An antibody against a muconolactone isomerase domain, swap by swap

A single aspartate, set on a strand, is the only acidic residue in this site on a muconolactone isomerase domain-containing protein from an unclassified Chloroflexota bacterium. Around it lie two loops and short stretches of helix, and the binder facing them is an antibody Fv. Every structure and binding outcome here is a computer prediction, not a measurement.

Target sequence: MQFLVLTKAGTTNLPPQVMLQLVRQTFEMVLEKREPRIKQAFSFAGERAGAFIIEAGSAEELSDIVSNLPFSGVVDVSIHALTTTEQALKTIKNAEQRVAQMAPAMGR

Starting Fv: VH: EVQLQQSGAEVVRSGASVKLSCTASGFTIRRYVIHWVKQRPEKGLEWIGWILRGGITDYVPKFQGKATMTADTSSNTAYLQLSSLTSEDTAVYYCNAVARFFFKEENYWGQGTLVTVSA VL: DIVMTQSQKFMSTSVGDRVSITCKASQNVGNYLAWYQQKPGQSPKLMIYSASNRHTGVPDRFTGSGSGTDFTLTISNMQSEDLADYFCQQSYNGYYTFGAGTKLELK

Folding the sequences together gives this model.
Amino acid sequence: MQFLVLTKAGTTNLPPQVMLQLVRQTFEMVLEKREPRIKQAFSFAGERAGAFIIEAGSAEELSDIVSNLPFSGVVDVSIHALTTTEQALKTIKNAEQRVAQMAPAMGR
Amino acid sequence: EVQLQQSGAEVVRSGASVKLSCTASGFTIRRYVIHWVKQRPEKGLEWIGWILRGGITDYVPKFQGKATMTADTSSNTAYLQLSSLTSEDTAVYYCNAVARFFFKEENYWGQGTLVTVSA
Amino acid sequence: DIVMTQSQKFMSTSVGDRVSITCKASQNVGNYLAWYQQKPGQSPKLMIYSASNRHTGVPDRFTGSGSGTDFTLTISNMQSEDLADYFCQQSYNGYYTFGAGTKLELK
């Protein structure tokens, strides 16, 4: 199961040097592949933000991966469970069928 | 319940060393930046330094050589060692844990440890 | 070192008053400024961070303002539990420094 994990530098009373040290450690961990369940990682051009594509089998496993990132205590994190476009299309087709079944009653 | 519990008051002789402890409950110190702060009534609050995961430290220059910060993740405890004590080291010492989770800054303080240095 | 100056060591006040405590930095610290409250026999408690953000659980009557070198902590409708020492603290350059504090006292 894949998750999109967005990270953003937050407002804090911490010194900038602490932020930079923890961000460096996080990038090194990812580039050295010390957490292989992180499949892709991105830095946003022009923003102090990033994204990870993480494979995890449960919310608990995902939480462990995220909380083990060196910078987890100095960034804001949002998590999005992902599905495929194919599955999203199936969901829409089912919804279209349900709406079509209702149309005769609405067209009085 | 979240708290930082510091070790008890110390009365020590000039020239000795002392090691203070700061144990966290309700959170894991590895995920926090740990600061140590010295307080004297006439001199106010003085920041000593910080310690991060992996044992990375930084000290205000006046405390380099005086203070040594360490942490033990297995006991969830941070330590401050003060060496070559003088009367100027008589103070209350606080530990402070800082992190940011869920778009909020967490900021916890220990209750303080009084160190009294006698001649 | 960045020196944080709180020119008023003591301020006399009454319940219900509006109180303003000032802090001046010896150089521009942007918004890297916090305010702490400390009562006798207690550890410091964070009130305001990044110049104007209230820490969790801090009443709305506490307002931080200013940037750069001149900062103010304002307490509207002062309550008896607000009697304490208040310290500013900068975090701009990696070496925190604190103001000497301002003690609020009853008239």
């Amino acid at each position: 199961m894949q998750f999109l994990v967005l990270t953003k530098a937050g407002t804090t009373n911490l010194p900038p040097q602490v932020m930079l040290q923890l961000v460096r450690q996080t990038f090194e961990m990812v580039l050295e592949k010390r957490e292989p369940r992180i499949k892709q990682a991105f830095s946003f051009a022009g923003e102090r933000a990033g994204a990870f594509i993480i494979e995890a089998g449960s919310a608990e496993e995902l939480s462990d991966i995220v909380s083990n990132l060196p910078f987890s205590g100095v960034v804001d994190v949002s998590i999005h469970a992902l599905t495929t476009t194919e599955q999203a299309l199936k969901t829409i087709k089912n919804a279209e069928q349900r709406v079509a079944q209702m149309a005769p009653a609405m067209g009085r | 319940e979240v708290q930082l519990q510091q070790s008890g008051a110390e009365v020590v002789r000039s020239g000795a060393s002392v090691k203070l402890s700061c144990t966290a409950s309700g959170f894991t110190i590895r995920r926090y930046v740990i600061h140590w702060v010295k307080q004297r009534p006439e001199k106010g609050l003085e920041w000593i330094g910080w310690i991060l995961r992996g044992g990375i430290t930084d000290y205000v220059p006046k405390f380099q050589g005086k203070a040594t910060m360490t942490a033990d993740t297995s006991s969830n405890t941070a330590y401050l060692q003060l060496s070559s004590l003088t009367s100027e080291d008589t103070a209350v010492y606080y530990c402070n844990a800082v992190a940011r989770f869920f778009f909020k800054e967490e900021n916890y303080w220990g209750q303080g440890t009084l160190v009294t240095v006698s001649a | 070192d960045i020196v944080m100056t709180q020119s008023q060591k003591f301020m006399s006040t009454s319940v219900g008053d509006r109180v303003s405590i000032t802090c001046k930095a010896s150089q521009n610290v942007g918004n890297y400024l916090a305010w702490y409250q400390q009562k006798p026999g207690q550890s410091p408690k964070l009130m305001i961070y990044s110049a104007s953000n209230r820490h969790t659980g801090v009443p709305d009557r506490f307002t931080g303002s200013g940037s750069g070198t001149d900062f103010t902590l304002t307490i509207s409708n002062m309550q008896s539990e607000d009697l304490a020492d208040y310290f500013c603290q900068q975090s701009y350059n990696g070496y925190y420094t604190f103001g000497a504090g301002t003690k609020l006292e009853l008239k």

Antibody residues are always marked heavy or light and numbered sequentially along each chain. Unmarked residues, such as that aspartate, D76, belong to the target. Each variant is compared with the parent sequence, meaning the best design so far.

Q: Light G94, in CDR-L3, hydrogen-bonds to Q17 through its backbone. What is your best estimate: does light G94S strengthen, weaken or preserve binding?

A: Preserves it, by this estimate, and the parent sequence stays. The serine only grazes P15 and Q17, and the backbone bonds from this position and light N93 disappear. They may contribute little.

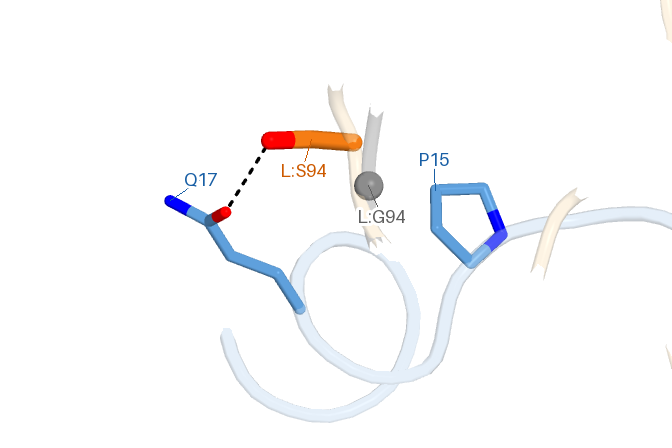
Light G94S beside target P15 and Q17, with the old side chain gray, the new one orange and target residues blue. In every panel, a dashed line is a polar contact in that particular model; the text follows the consensus of the predictions, so the two can differ.

Q: Heavy R100, in CDR-H3, forms a salt bridge with D76, rests against G10 and bonds to the backbones of T11 and G73. Does heavy R100T disrupt association with the target?

A: Yes, association is predicted to suffer, and the swap is dropped. No reliable pose emerges. Threonine is short and uncharged, so it probably cannot reach across the site or pair with D76.

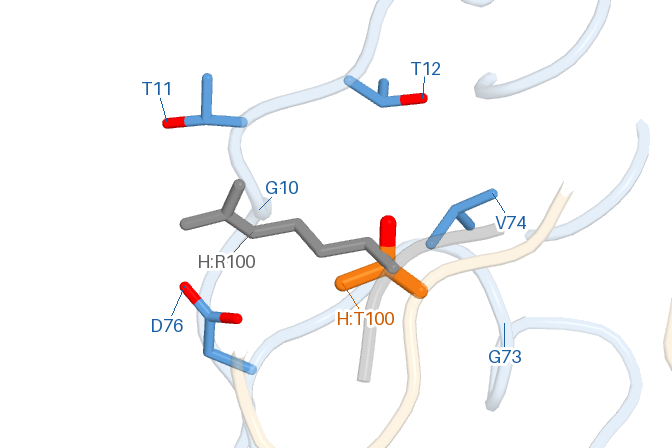
Heavy R100T with target G10 to T12, G73, V74 and D76.

Q: Heavy F103 lies against D76 and bonds to it through its backbone, while light N53, in CDR-L2, skims T11. Is binding gained or reduced with heavy F103Q and light N53I?

A: Gained, in the prediction, and both swaps enter the parent sequence. The glutamine stays against D76 without the backbone bond, and the isoleucine settles onto T11. A polar amide may suit the aspartate, and a hydrocarbon the threonine's methyl group, but the credit cannot be divided.

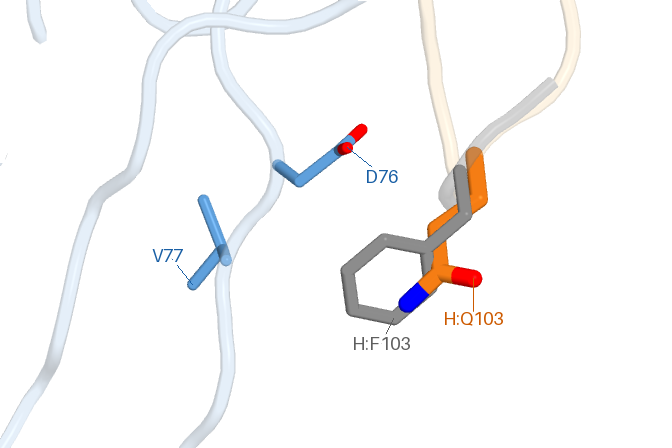
Heavy F103Q with target D76 and V77.

Q: Light Y96, in CDR-L3, touches P15 and hydrogen-bonds to the N13 backbone. Would you expect light Y96P to strengthen, weaken or preserve binding?

A: Preserve it, by this estimate, so the parent sequence stands. Proline keeps the P15 contact and gives up the hydrogen bond, which suggests that bond is dispensable.

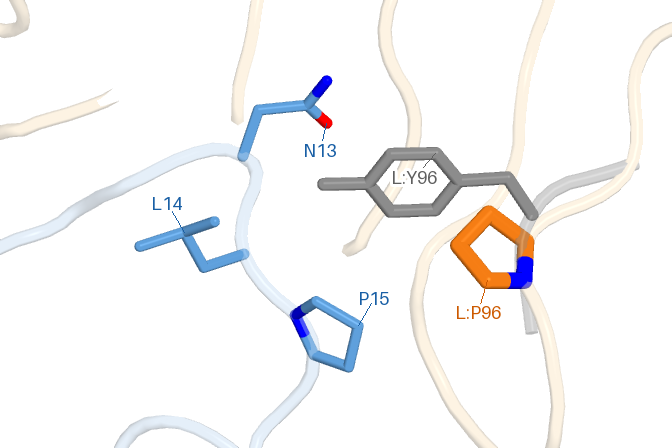
Light Y96P with target N13, L14 and P15.

Q: Heavy E105, in CDR-H3, sits against T12 and N13 and bonds to the N13 backbone. Does heavy E105L disrupt association?

A: No, modelled association is promoted, and the leucine is kept. It touches only T12, while heavy R100 regains close contact with D76 and light Q89 loses a bond to N13. Holding a carboxylate against this uncharged loop may cost more in lost hydration than its hydrogen bond repays.

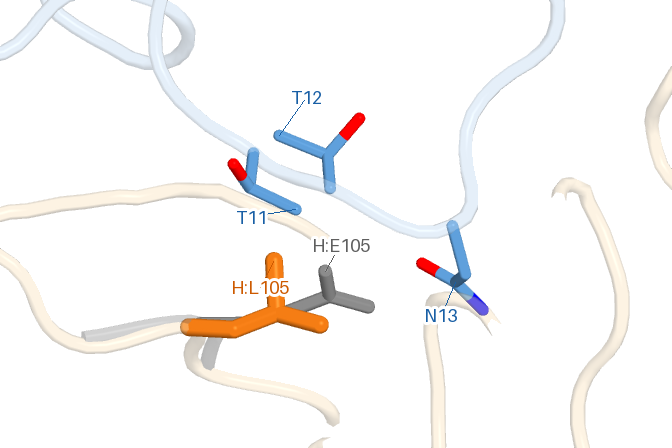
Heavy E105L with target T11, T12 and N13.

Q: Heavy R31 touches S67, and heavy R53 contacts P70 and bonds to the N68 and L69 backbones. Heavy Q103 meets D76, and heavy L105 meets T12. Is binding gained or reduced with heavy R31L, R53M, Q103R and L105Q?

A: Greatly reduced, as computed, and the variant is discarded. It has no dependable pose to inspect. Methionine cannot supply the side-chain hydrogen bonds of heavy R53, a plausible cause, but any of the four swaps could contribute.

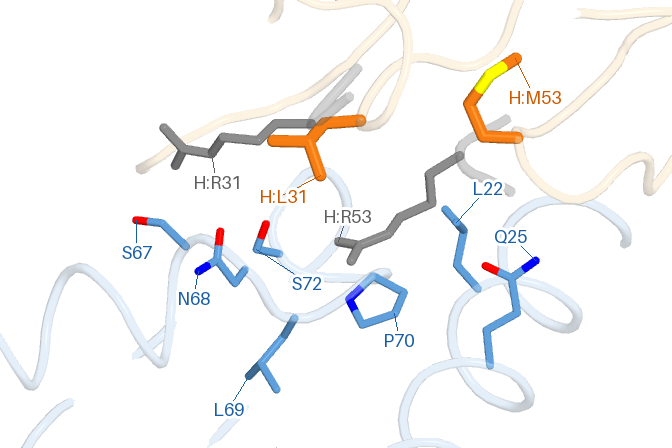
Heavy R53M and R31L with target L22, Q25, S67 to P70 and S72.

Q: Heavy I56, in CDR-H2, leans on Q21. By your estimate, does heavy I56N strengthen, weaken or preserve binding?

A: Preserves it, by this estimate, leaving the parent sequence as it is. Asparagine makes only glancing contact with Q21, R24 and Q25. This polar helix face seems to accept either kind of side chain.

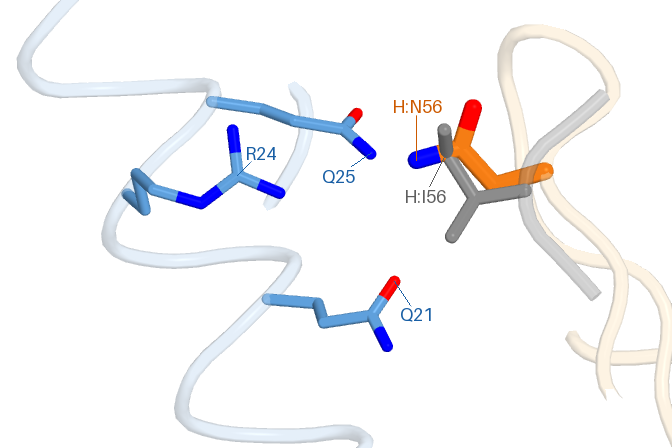
Heavy I56N with target Q21, R24 and Q25.

Q: Light Y96 still touches P15 and bonds to the N13 backbone. Does light Y96A disrupt association?

A: No, association is predicted to improve, and the alanine is carried forward. It makes no lasting contact itself, but light S91 now lies against P15. Removing the ring may let CDR-L3 settle closer. Proline removes it too, without a gain, perhaps because it also constrains the backbone.

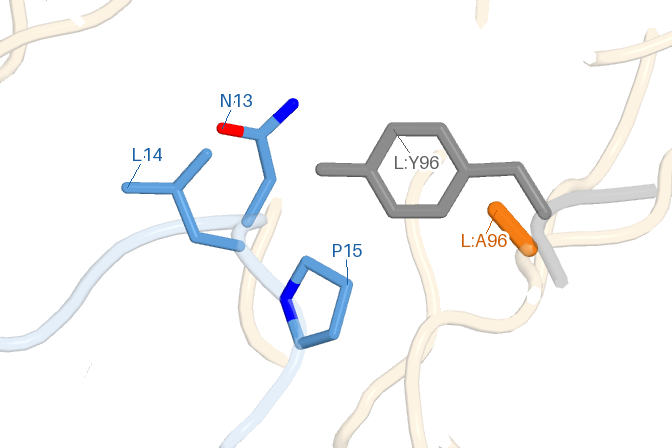
Light Y96A with target N13, L14 and P15.

Q: Heavy R31 now just brushes S67 and G73, heavy I56 leans on Q21, heavy E106 has no regular contact, and heavy N107 grazes N13. Is binding gained or reduced with heavy R31I, I56N, E106K and N107V?

A: Gained, according to the model, and all four join the parent sequence. Heavy I31 rests on G73, and heavy R30 adds hydrogen bonds to S67. Heavy N56 skims the helix, while heavy K106 and V107 make no consistent contact. Since heavy I56N alone is neutral earlier, the benefit probably comes from among the others, perhaps from isoleucine covering the exposed glycine.

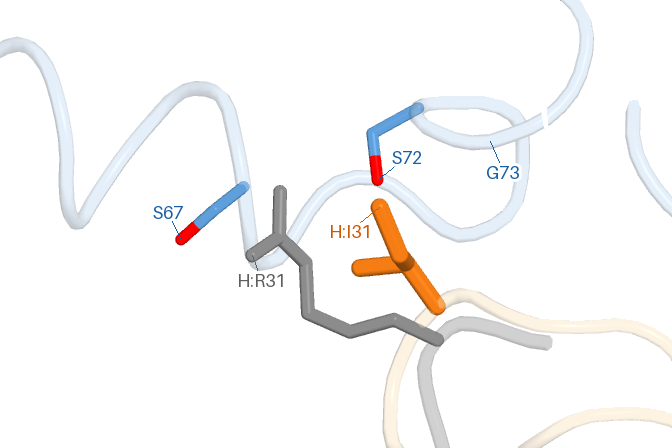
Heavy R31I with target S67, S72 and G73.

Q: Heavy R30 bonds to S67 and N68, and heavy I31 covers G73. Light Y49 lies along T11 to N13, and light G94 bonds to Q17. Do you expect heavy R30S and I31T, with light Y49F and G94A, to strengthen, weaken or preserve binding?

A: Weaken it, by this estimate, so none is kept. The light-chain replacements retain their contacts, but heavy S30 falls out of touch and heavy T31 only brushes S67 and G73. The loss therefore seems likelier to come from CDR-H1.

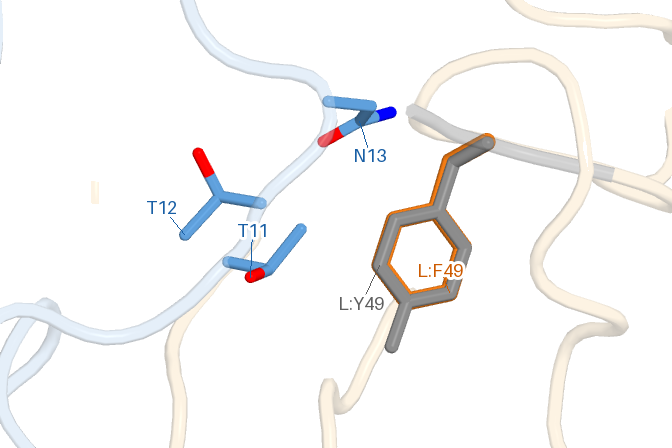
Light Y49F with target T11, T12 and N13.

Q: Heavy H35, in CDR-H1, is in faint contact with L14, heavy F101 now has no stable contact, and light Y92 grazes P16 and Q17. Do heavy H35F and F101R, with light Y92T, disrupt association?

A: No, computed association is promoted, and this becomes the parent sequence. Heavy F35 presses against L14 and P15, heavy R101 stays clear of the target, and light T92 remains peripheral. Nearby, heavy V33 regains V18 and heavy N56 bonds to Q25. A nonpolar ring on leucine and proline is an appealing explanation, though that swap is not tested alone.

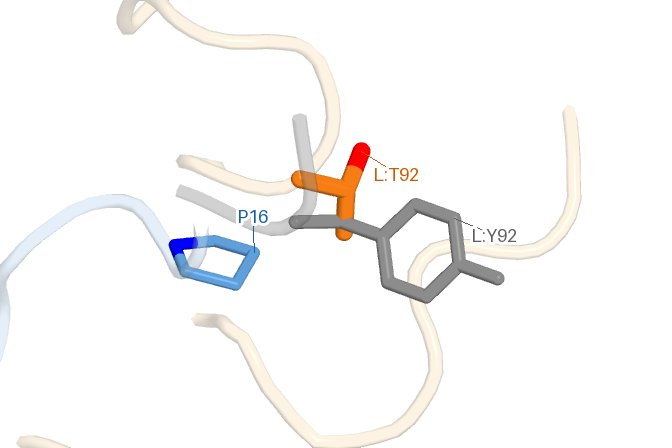
Light Y92T beside target P16.

Q: Light S50, in CDR-L2, only skims T11. Is binding gained or reduced with light S50A?

A: Neither; predicted binding is about unchanged, and the serine stays. Alanine skims T11 in the same way, so the hydroxyl appears to add little here.

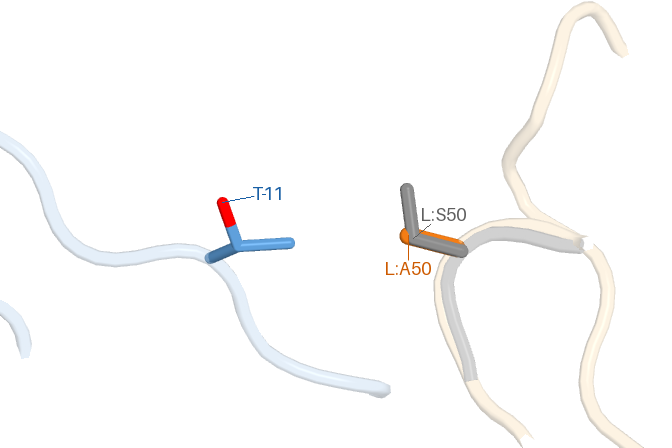
Light S50A beside target T11.

Q: Heavy R30 bonds to S67 and N68, heavy V33 contacts L14 and V18, and light I53 rests on T11. What is your estimate for heavy R30L and V33P with light I53M: stronger, weaker or preserved binding?

A: Weaker, by this estimate, and the variant is set aside. The proline keeps the valine's contacts and adds V74, but the leucine loses hold of the target and the methionine hardly reaches T11. The missing arginine bonds are again a suspect, although proline could also distort CDR-H1.

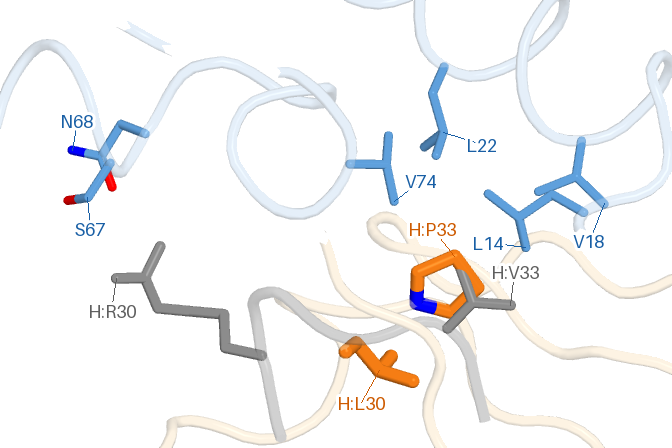
Heavy V33P and R30L with target L14, V18, L22, S67, N68 and V74.

Q: Heavy R30 holds S67 and N68, and heavy L52 nestles against V18, Q21 and L22. Light S91 touches P15, and light T92 brushes P16 and Q17. Do heavy R30I and L52Y, with light S91G and T92S, disrupt association?

A: Yes, in the model, and the parent sequence stands. Heavy I30 makes no lasting contact. Heavy Y52 keeps L22 but trades V18 and Q21 for P70, bonding to its backbone. Light G91 loosens from P15, while light S92 gains a backbone bond to Q17. The new bonds apparently do not make up for the losses at several positions.

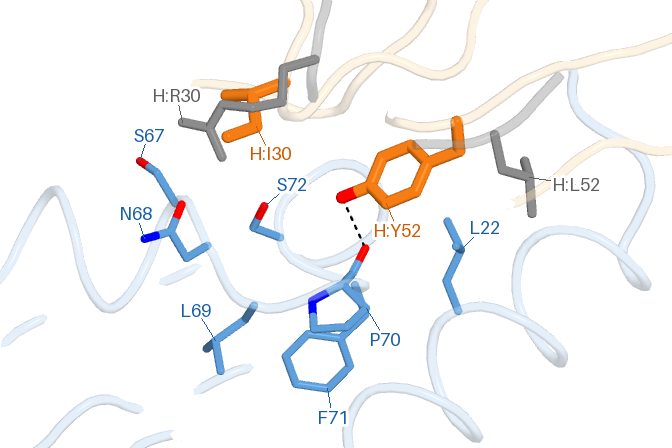
Heavy L52Y and R30I with target L22 and S67 to S72.

Q: Heavy L52 lies against V18, Q21 and L22, and light S50 skims T11. Is binding gained or reduced with heavy L52E and light S50G?

A: Reduced, as predicted here, and neither swap is kept. The glutamate touches only L22, and neighboring heavy R53 loses its contacts with L69, P70 and S72. The glycine still skims T11. A charge on this largely hydrophobic patch is the likelier problem, given that light position 50 tolerates alanine.

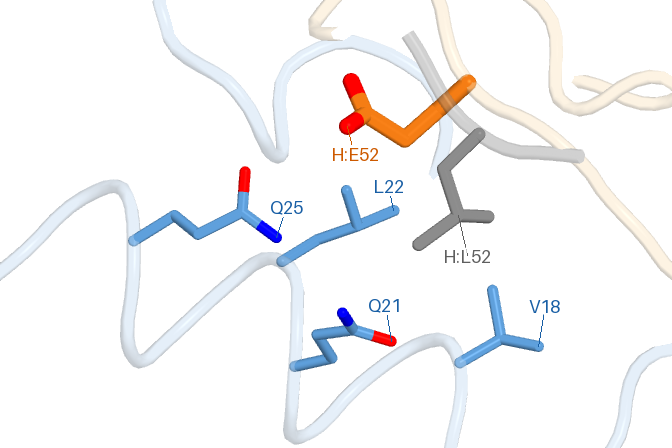
Heavy L52E with target V18, Q21, L22 and Q25.

Q: Heavy R100 touches G10 and T12, bonds to the T11 and G73 backbones and pairs with D76. Light Y32, in CDR-L1, rests on P16. Would heavy R100A with light Y32F strengthen, weaken or preserve binding?

A: Weaken it greatly, by this estimate, and both are dropped. Alanine retains only the backbone bond to G73, and phenylalanine makes lighter contact with P16. Losing the arginine probably dominates, since heavy R100T alone also lowers predicted binding.

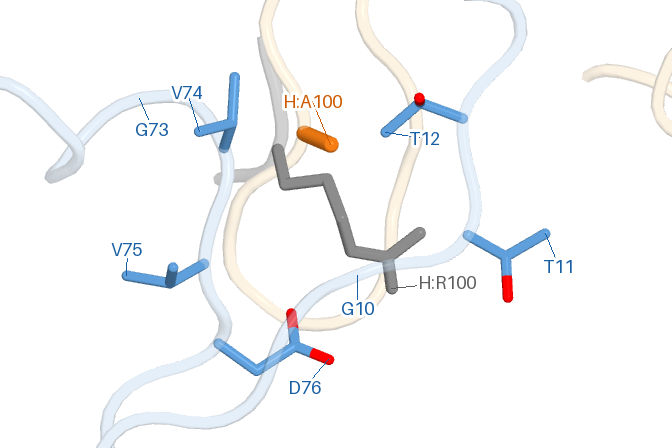
Heavy R100A with target G10 to T12 and G73 to D76.

Q: Heavy R100 still spans the gap between the G10 to T12 stretch and D76. Does heavy R100K disrupt association?

A: Yes, predicted association weakens, and the arginine stays. Lysine keeps the salt bridge, the bonds to T11 and G73 and the T12 contact, exchanging G10 for V74. Such similar contacts do not fully explain the loss. Arginine's flat guanidinium group may fit and bond better than a single amine.

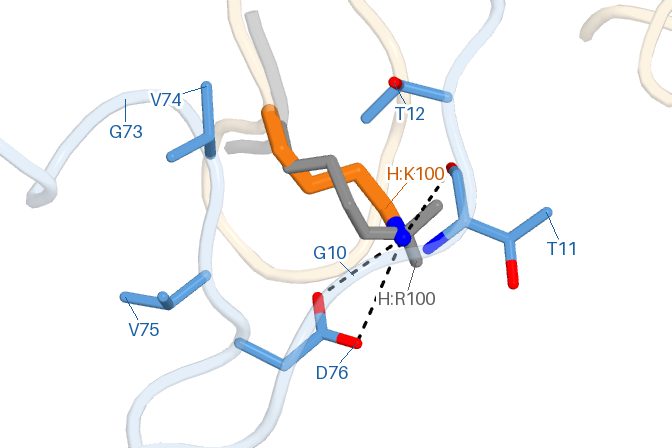
Heavy R100K with target G10 to T12 and G73 to D76.

The best design overall is the parent sequence established by heavy H35F and F101R with light Y92T. It also carries heavy R31I, I56N, F103Q, E105L, E106K and N107V, and light N53I and Y96A. Its interface is confidently modelled, and its predicted binding is far better than that of the starting Fv.

Final Fv: VH: EVQLQQSGAEVVRSGASVKLSCTASGFTIRIYVIFWVKQRPEKGLEWIGWILRGGNTDYVPKFQGKATMTADTSSNTAYLQLSSLTSEDTAVYYCNAVARRFQKLKVYWGQGTLVTVSA VL: DIVMTQSQKFMSTSVGDRVSITCKASQNVGNYLAWYQQKPGQSPKLMIYSASIRHTGVPDRFTGSGSGTDFTLTISNMQSEDLADYFCQQSTNGYATFGAGTKLELK

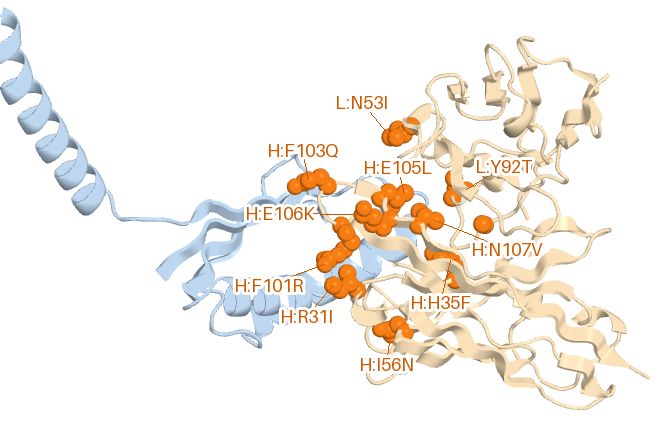
The final complex, with the target pale blue, the binder pale orange and side chains that differ from the start shown as orange spheres.

The predictions favor, most clearly, an arginine at heavy 100, linking D76 to the backbone of T11. Even lysine falls short. They also favor arginines at heavy 30 and 53, hydrogen-bonding along S67 to S72, although these are only ever replaced alongside other residues.

Elsewhere they favor mostly nonpolar contact: leucine at heavy 105 against T12 and, on evidence from combined swaps, leucine at heavy 52 on V18 and L22, phenylalanine at heavy 35 on L14 and P15, and isoleucine at light 53 on T11. Light 96 does best with a small alanine, while heavy 56 and light 50 and 94 tolerate some change. The things to avoid, on these predictions, are shortening the anchoring arginines, placing glutamate against the T12 loop or the V18 and L22 patch, and keeping a bulky residue merely because it makes a hydrogen bond.